Mutating a nanobody against a bacterial nuclear transport factor 2 family protein

The target was a nuclear transport factor 2 family protein from bacteria: MSDTTTDALREITEARAIEILKAKYFRLLDTKQWDAWRALFTDDFEGTYEGPHPDIQFSSADEMVAMNRKMLADASTVHHGHTPEIDLTGADTATGIWAMVDIVKLGDGFTGYGHYHDEYRKVNGEWKIAKTHLRRTVVEPGTPREA

The starting nanobody was: QVQLQESGGGLVMTGGSLRLSCAVSGRTFDNLDMAWFRQAPGKEREFVSGMLDKLDSTYSADSVKDRFTISRDKTKNTVYLQMNSLKPEDTAVYYCAAVRSSGFLLNLEERFYHYWGQGTQVTVSS

Predicted starting complex, target first:
């Protein structure tokens, strides 16, 4: 098998593994499986939620999980990502940009639209999320203000 | 039913301070995100400062960031805006606003806020 064919196969296989990782990120968050969700992140994880709202920074996965657990405890949520741009930047490193939508049903609620800018690291043969930067470009009220 | 009433406005010299109060009445002070907006003559109403229901974190617009502080006393059902180092540009009608909290996103646009006070005038003179 040529070096070009082997490289292409690796890229497809690793990209699929990262897609599965991100799919678990969305599902475990929406189903509030907090311990399993925490396990998707590296120990040195950092995160940012940015948008037409104040930025929220997380210096660890534990901090991000604790805040989401507290703030979304009574919410129904949908987090969807799609059309990823995945780049294998090294043997154990990668990046991903995901178009996304999220829906939060709590109080008046909201729908958000934007992109995840993720960094991934393979740890003991398993891909994990090392950094997440969610950039919401549009946020709409879940309960429109009456005219 | 939530009702909001502002007080504490008035005339103040450049460099002075004021504290605005927003009395919250009705059934549900809990679960409200709170914000202050202002409207200067001939301008659109703009976000000043806000806070989430379940977090101690607050956010203020860049133009007032180091000078204005929002706070809340849940035992008194009151939200405050401490305004320091006032400038003539701060002259406006100040409005208290509220919305049922949707988690940890603080809304910066007036269209997200369902409950509004009548406003209180702040005038900063040279």
């Amino acid at each position: 098998m040529s070096d070009t064919t082997t490289d292409a196969l690796r890229e497809i296989t690793e990209a699929r593994a990262i897609e599965i990782l991100k799919a678990k990120y969305f599902r475990l968050l929406d189903t509030k499986q907090w311990d399993a969700w925490r396990a998707l992140f590296t120990d040195d994880f950092e995160g940012t939620y940015e948008g037409p709202h104040p930025d929220i920074q997380f210096s660890s996965a534990d901090e991000m999980v604790a805040m989401n657990r507290k703030m979304l405890a009574d919410a129904s949520t949908v987090h969807h990502g799609h059309t990823p741009e995945i780049d294998l930047t090294g043997a154990d490193t990668a990046t991903g940009i995901w178009a996304m939508v999220d829906i939060v049903k709590l109080g008046d609620g909201f729908t958000g639209y934007g992109h995840y800018h993720d960094e991934y690291r393979k740890v003991n043969g398993e891909w994990k999320i090392a950094k997440t930067h969610l950039r919401r470009t549009v946020v709409e009220p879940g309960t429109p203000r009456e005219a | 039913q939530v009702q909001l009433q502002e007080s504490g406005g008035g005339l103040v010299m450049t460099g002075g301070s004021l504290r605005l109060s927003c009395a919250v009445s009705g059934r549900t002070f809990d679960n409200l995100d709170m914000a202050w907006f202002r409207q200067a003559p001939g301008k659109e109403r703009e976000f000043v400062s806000g806070m989430l229901d379940k977090l101690d974190s607050t956010y203020s617009a860049d133009s007032v960031k180091d000078r204005f502080t929002i706070s809340r006393d849940k035992t008194k059902n009151t939200v405050y805006l401490q305004m320091n180092s006032l400038k003539p540009e701060d002259t406006a009608v100040y409005y208290c606003a509220a919305v049922r909290s949707s988690g940890f996103l603080l809304n910066l646009e007036e269209r997200f806020y369902h409950y509004w006070g009548q406003g209180t005038q702040v005038t900063v003179s040279s």

All structures, and all verdicts on whether a mutation strengthened or weakened binding, were computed rather than measured.

The first candidate was Leu55→Tyr/Arg100→Tyr (numbering is sequential along each chain). Leu55, in CDR2, had rested on target Met67 and Met71, while Arg100, in CDR3, had formed a salt bridge with target Asp108. Computed binding went down. Tyr100 kept the backbone hydrogen bonds to Asp108 and reached target Arg145, but Tyr55 only grazed the target's helix, and binder Lys54 lost its hydrogen bond there. Losing the charge pair and the leucine's fit probably both mattered.

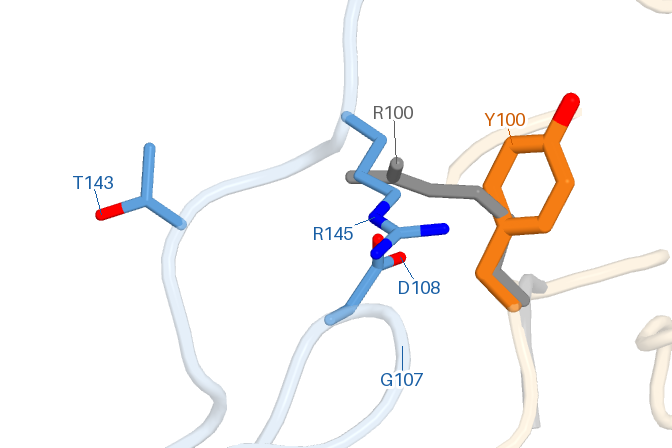
Arg100→Tyr, with the old side chain gray, the new one orange, and target Gly107, Asp108 and Arg145 blue. Each close-up shows one of several predicted models, with close polar atoms joined by dashes; a bond that most other predictions lack is treated as absent in the text.

Tyr59→Gln/Ser102→Asn changed a CDR2 residue lying against target Pro54 and a CDR3 residue against target Gly109. It was predicted to impair binding severely. Both contacts survived, and Asn102 also reached target Phe110, so the contacts did not explain the drop.

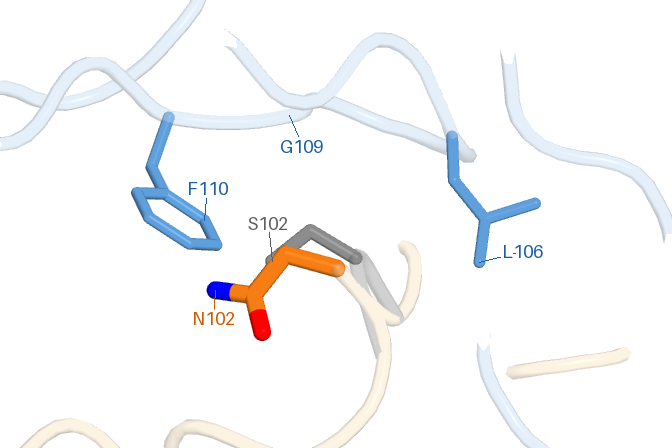
Ser102→Asn beside target Leu106, Gly109 and Phe110.

Leu106→Ile/Phe112→Ile/Tyr113→Gly lay wholly in CDR3. Binder Leu106 had touched target Pro54, Phe112 had covered the target strand from Val139 to Pro141, and Tyr113 had no consistent partner. This was a far poorer predicted binder, with no reliable placement on the target. Glycine may have loosened the loop, though its effect was not isolated.

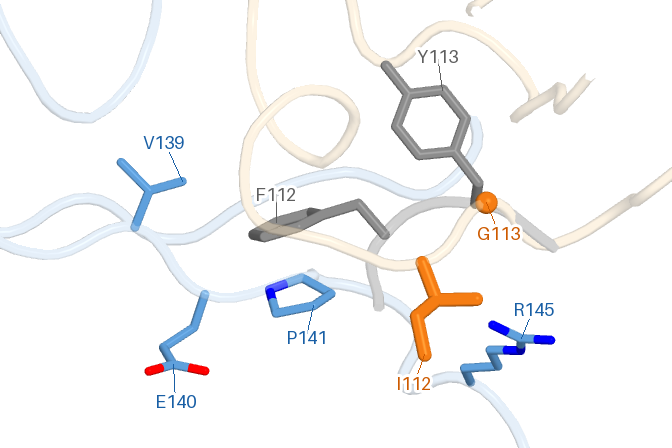
Phe112→Ile/Tyr113→Gly laid onto the starting pose, near target Val139, Glu140, Pro141 and Arg145.

Next came Gly103→Asn/Leu108→Lys/Phe112→His. In CDR3, Gly103 had brushed target Met71 and Leu106, Leu108 had leaned on target His53 and Pro54, and Phe112 had lain along the Val139 strand. The set was predicted to be harmful. Asn103 and His112 gained hydrogen bonds to the target backbone, but Lys108 scarcely met the Pro54 loop and several contacts elsewhere vanished. Lost nonpolar packing plausibly outweighed the new bonds.

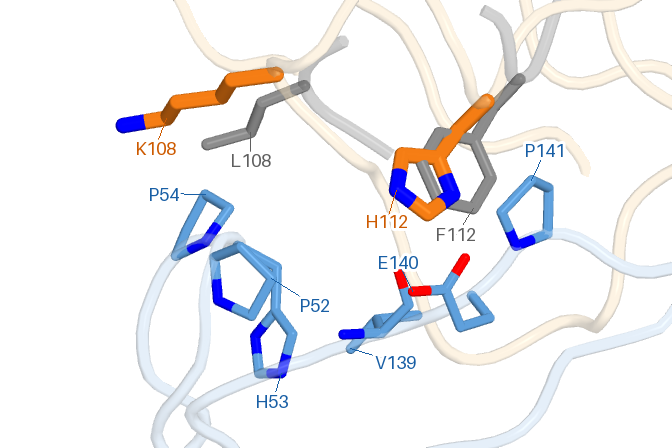
Leu108→Lys/Phe112→His with target Pro52 to Pro54 and Val139 to Pro141.

Leu55→Pro/Ser102→Asn/Arg111→Ser replaced the leucine on the target's methionines, the serine on target Gly109, and a CDR3 arginine that had bonded to the backbone of target Val139 and paired with Glu140. Computed binding fell sharply, and the complex could not be modelled with confidence. Proline may have distorted CDR2, and Asn102 had already appeared in one poor candidate.

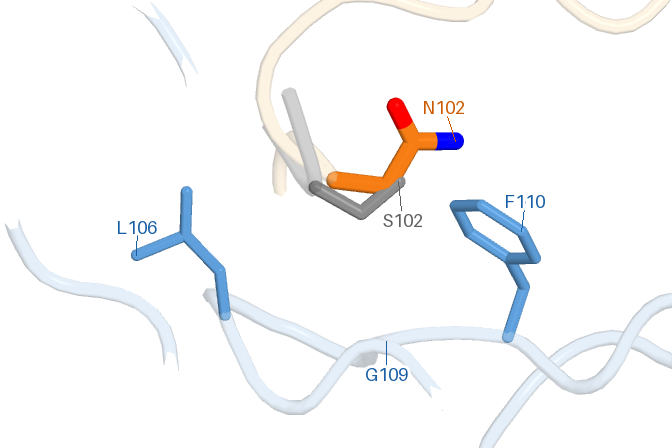
Ser102→Asn shown with target Leu106, Gly109 and Phe110.

In Leu55→Gly/Tyr59→Val/Ser101→Ile, the old leucine had contacted target Met67 and Met71, the tyrosine target Pro54, and the CDR3 serine, faintly, target Leu106 to Asp108. The candidate was predicted to bind much less well. No dependable pose emerged, but shrinking both CDR2 side chains presumably removed useful nonpolar surface.

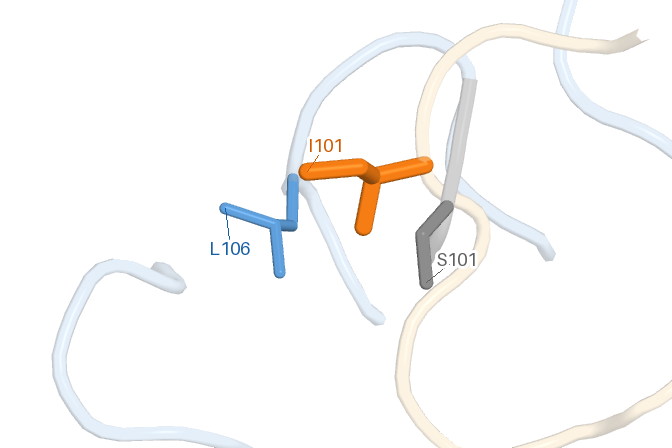
Ser101→Ile next to target Leu106.

Tyr59→Phe/Arg111→His/His114→Leu altered the tyrosine on target Pro54, the arginine paired with target Glu140, and a CDR3 histidine that had skimmed target Asp108, Pro144 and Arg145. It was predicted to improve binding and replaced the starting design as the incumbent. Phe59 still sat on Pro54, and His111 kept the hydrogen bond to target Val139 without the salt bridge. Leu114 settled against target Asp108 and Pro141, while binder residues 107 to 109 engaged target Pro52, Leu108 through a backbone hydrogen bond. Leucine suits a proline's nonpolar ring, and the added packing probably outweighed losses at binder Lys54, Phe104 and Leu105, although no single mutation could be credited.

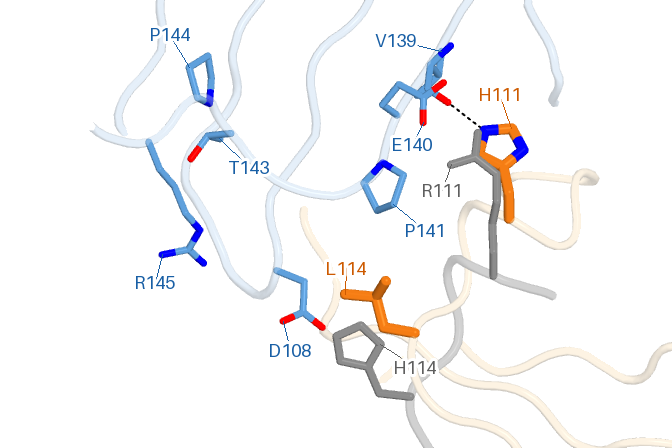
Arg111→His/His114→Leu with target Asp108, Val139 to Pro141, Pro144 and Arg145.

On that background, Ser101→Thr/Leu108→His changed a serine at the fringe of target Leu106 and Gly107, and the leucine spanning target Pro52 to Pro54. Computed binding dropped steeply. Thr101 stayed peripheral, whereas His108 touched only Pro52 and lost the backbone hydrogen bond. A flat, polar ring likely fitted this proline-rich loop less well than leucine.

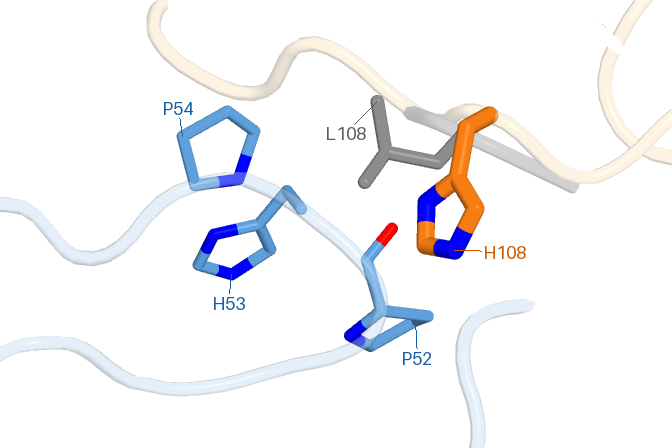
Leu108→His against target Pro52, His53 and Pro54.

Asn107→Tyr/Phe112→Trp enlarged two CDR3 residues, the first of which had touched target Pro52 and the second target Phe110 and the Val139 strand. The pair was predicted to be very harmful. With no trustworthy pose to inspect, crowding by the larger rings was only a guess.

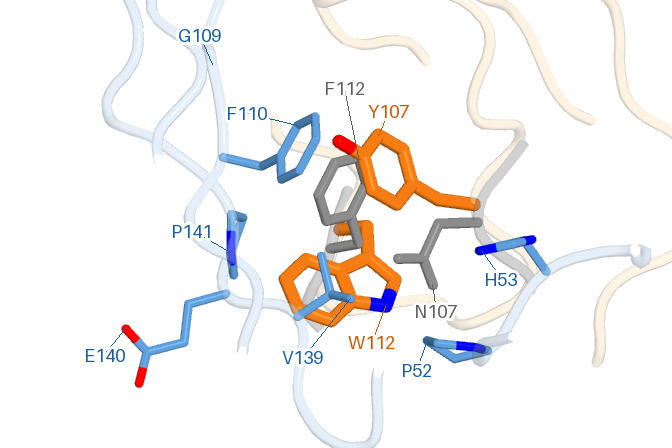
Asn107→Tyr/Phe112→Trp among target Pro52, Phe110 and Val139 to Pro141.

Ser102→Trp/Leu105→Val involved CDR3 residues that had both contacted target Phe110, with the serine also on target Gly109 and the leucine on target His53. It made a much poorer predicted binder whose position was uncertain. Tryptophan may have been too large for the serine's spot, and valine too short to span the leucine's.

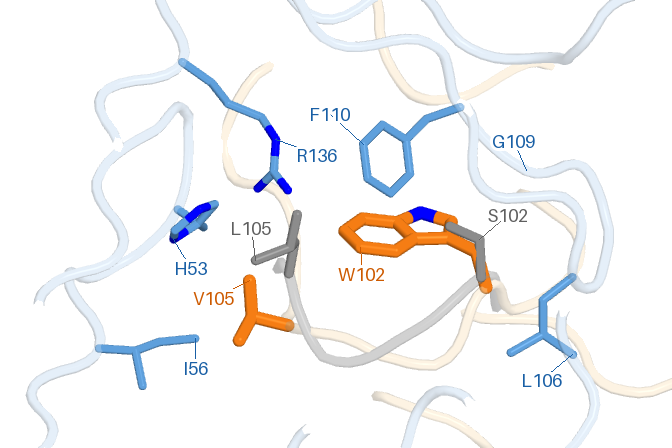
Ser102→Trp/Leu105→Val near target His53, Gly109, Phe110 and Arg136.

Leu55→Phe/Ser102→Arg/Leu108→Met swapped the residues on the target's methionines, its Gly109 and Phe110, and its Pro52 loop, respectively. Computed binding went far down, leaving no convincing complex. Bulk at binder position 102 was again a suspect, but either leucine replacement could have contributed.

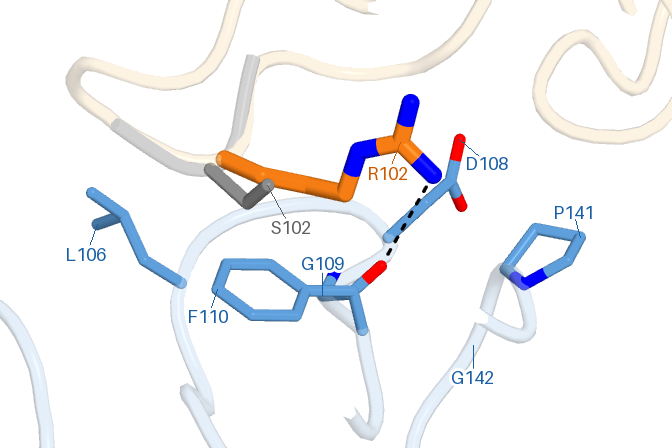
Ser102→Arg with target Leu106, Asp108, Gly109, Phe110 and Pro141.

Asn107→Met/Phe112→Asn replaced the asparagine on target Pro52 and the phenylalanine on target Phe110 and the Val139 strand. Computed binding went up, and this became the incumbent. Met107 lay against target Phe110 and Val139, Asn112 hydrogen-bonded to the Val139 backbone, and binder Ser102 gained hydrogen bonds to the backbone of target Leu106 and Gly109. The flexible methionine seemingly took over nonpolar surface vacated by the phenylalanine, so the mutations may have worked as a pair.

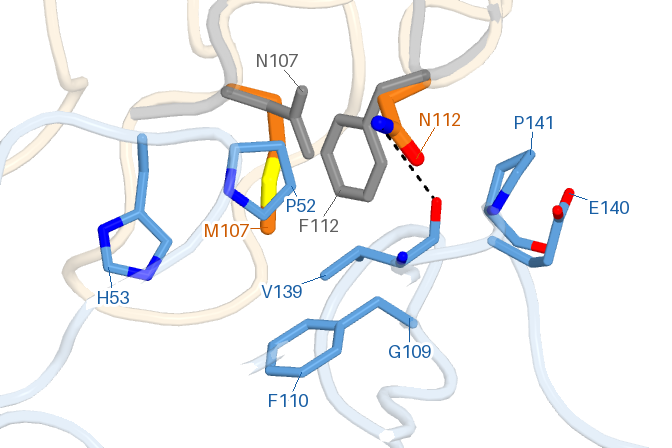
Asn107→Met/Phe112→Asn among target Pro52, Phe110 and Val139 to Pro141.

From there, Leu105→Ala/Leu106→Phe changed one leucine that had bridged target His53 and Phe110 and another that had only glanced off target Pro52 to Pro54. It was predicted to impair binding greatly. Phe106 met Pro54, but Ala105 no longer reached Phe110. Binder Ser102 also lost its new hydrogen bonds, and Phe104 its contact with target Ile56, suggesting that Leu105 had helped seat this stretch of CDR3.

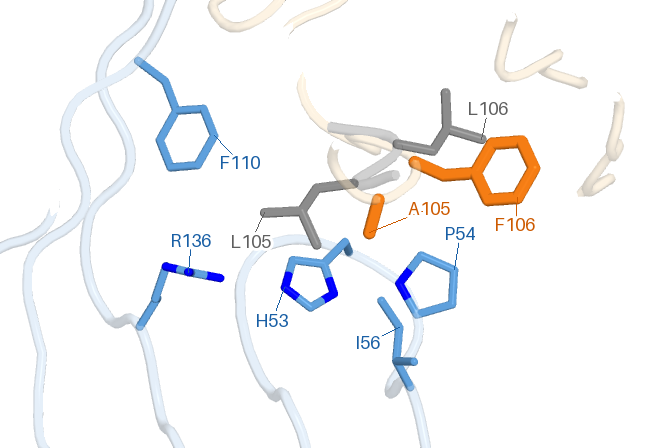
Leu105→Ala/Leu106→Phe beside target His53, Pro54, Ile56 and Phe110.

Leu105→Asp/Leu108→Asn/Asn112→Ser exchanged the leucines on target Phe110 and the Pro52 loop, along with the asparagine bonded to target Val139. Predicted binding was far weaker, and no clear pose was found. Putting charged or polar groups against largely nonpolar surfaces probably carried a heavy desolvation cost.

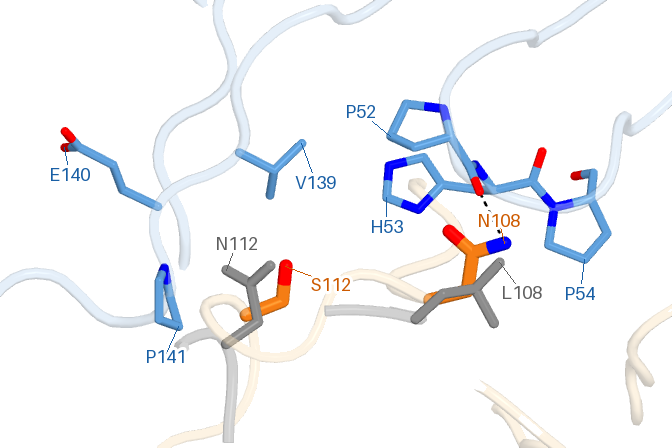
Leu108→Asn/Asn112→Ser with target Pro52 to Pro54 and Val139 to Pro141.

In Arg100→Lys/Leu108→Trp/His111→Arg, the old residues had engaged the target's Asp108, Pro52 loop and Val139 strand, respectively. The combination was predicted to be highly harmful and could not be placed reliably. Lysine kept the charge and Arg111 had fitted the starting design, which made tryptophan the likeliest culprit without clearing the others.

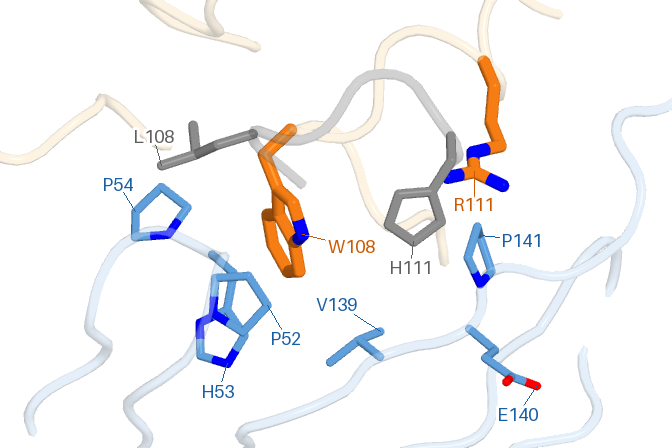
Leu108→Trp/His111→Arg near target Pro52 to Pro54 and Val139 to Pro141.

Leu106→Ser/His111→Phe/Leu114→Arg changed a leucine at the edge of the target's Pro52 loop, the histidine bonded to target Val139, and the leucine on target Asp108 and Pro141. Computed binding declined greatly, with no credible pose. Phenylalanine's side chain cannot donate a hydrogen bond, and arginine may have spoiled the leucine's packing, but neither explanation was tested alone.

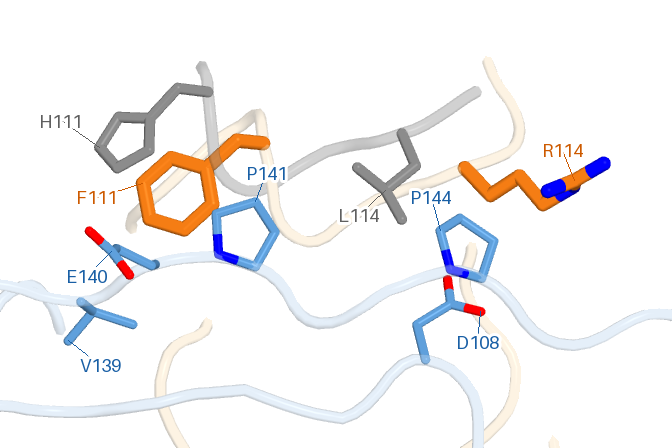
His111→Phe/Leu114→Arg beside target Asp108, Val139 to Pro141 and Pro144.

The best design overall carried Tyr59→Phe/Asn107→Met/Arg111→His/Phe112→Asn/His114→Leu. It was a far better predicted binder than the start, with a confidently modelled interface. Its sequence was: QVQLQESGGGLVMTGGSLRLSCAVSGRTFDNLDMAWFRQAPGKEREFVSGMLDKLDSTFSADSVKDRFTISRDKTKNTVYLQMNSLKPEDTAVYYCAAVRSSGFLLMLEEHNYLYWGQGTQVTVSS

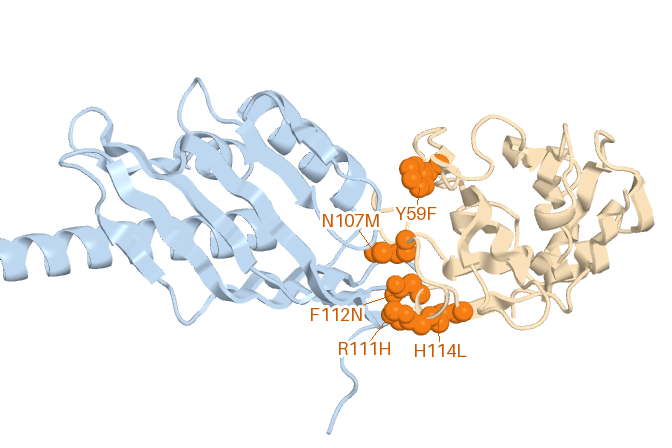
The final complex, with the target pale blue, the nanobody pale orange and the mutated side chains as orange spheres.

For this target, the predictions favored an interface carried mostly by CDR3 and rich in nonpolar side chains. Binder Phe104, never mutated, lay among target Tyr49, Ile56, Met67 and Met71. Leucine was favored at binder position 105 against target His53 and Phe110, at 108 on the target's Pro52 loop, and at 114 by target Pro141, with methionine at 107 covering target Phe110 and Val139. CDR2 added Leu55 on the target's methionines and an aromatic ring at 59 on target Pro54.

The favored polar contacts were binder Arg100 paired with target Asp108, a small Ser102 bonding to the backbone of the same target loop, and His111 and Asn112 bonding to the backbone of target Val139. The salt bridge to target Glu140 and the ring at binder position 112 were both dispensable in the right company. The predictions disfavored every candidate that enlarged binder Ser102 or replaced Leu55, Arg100, Leu105, Leu106 or Leu108, although those mutations always came with others, so the blame on any one remained an inference.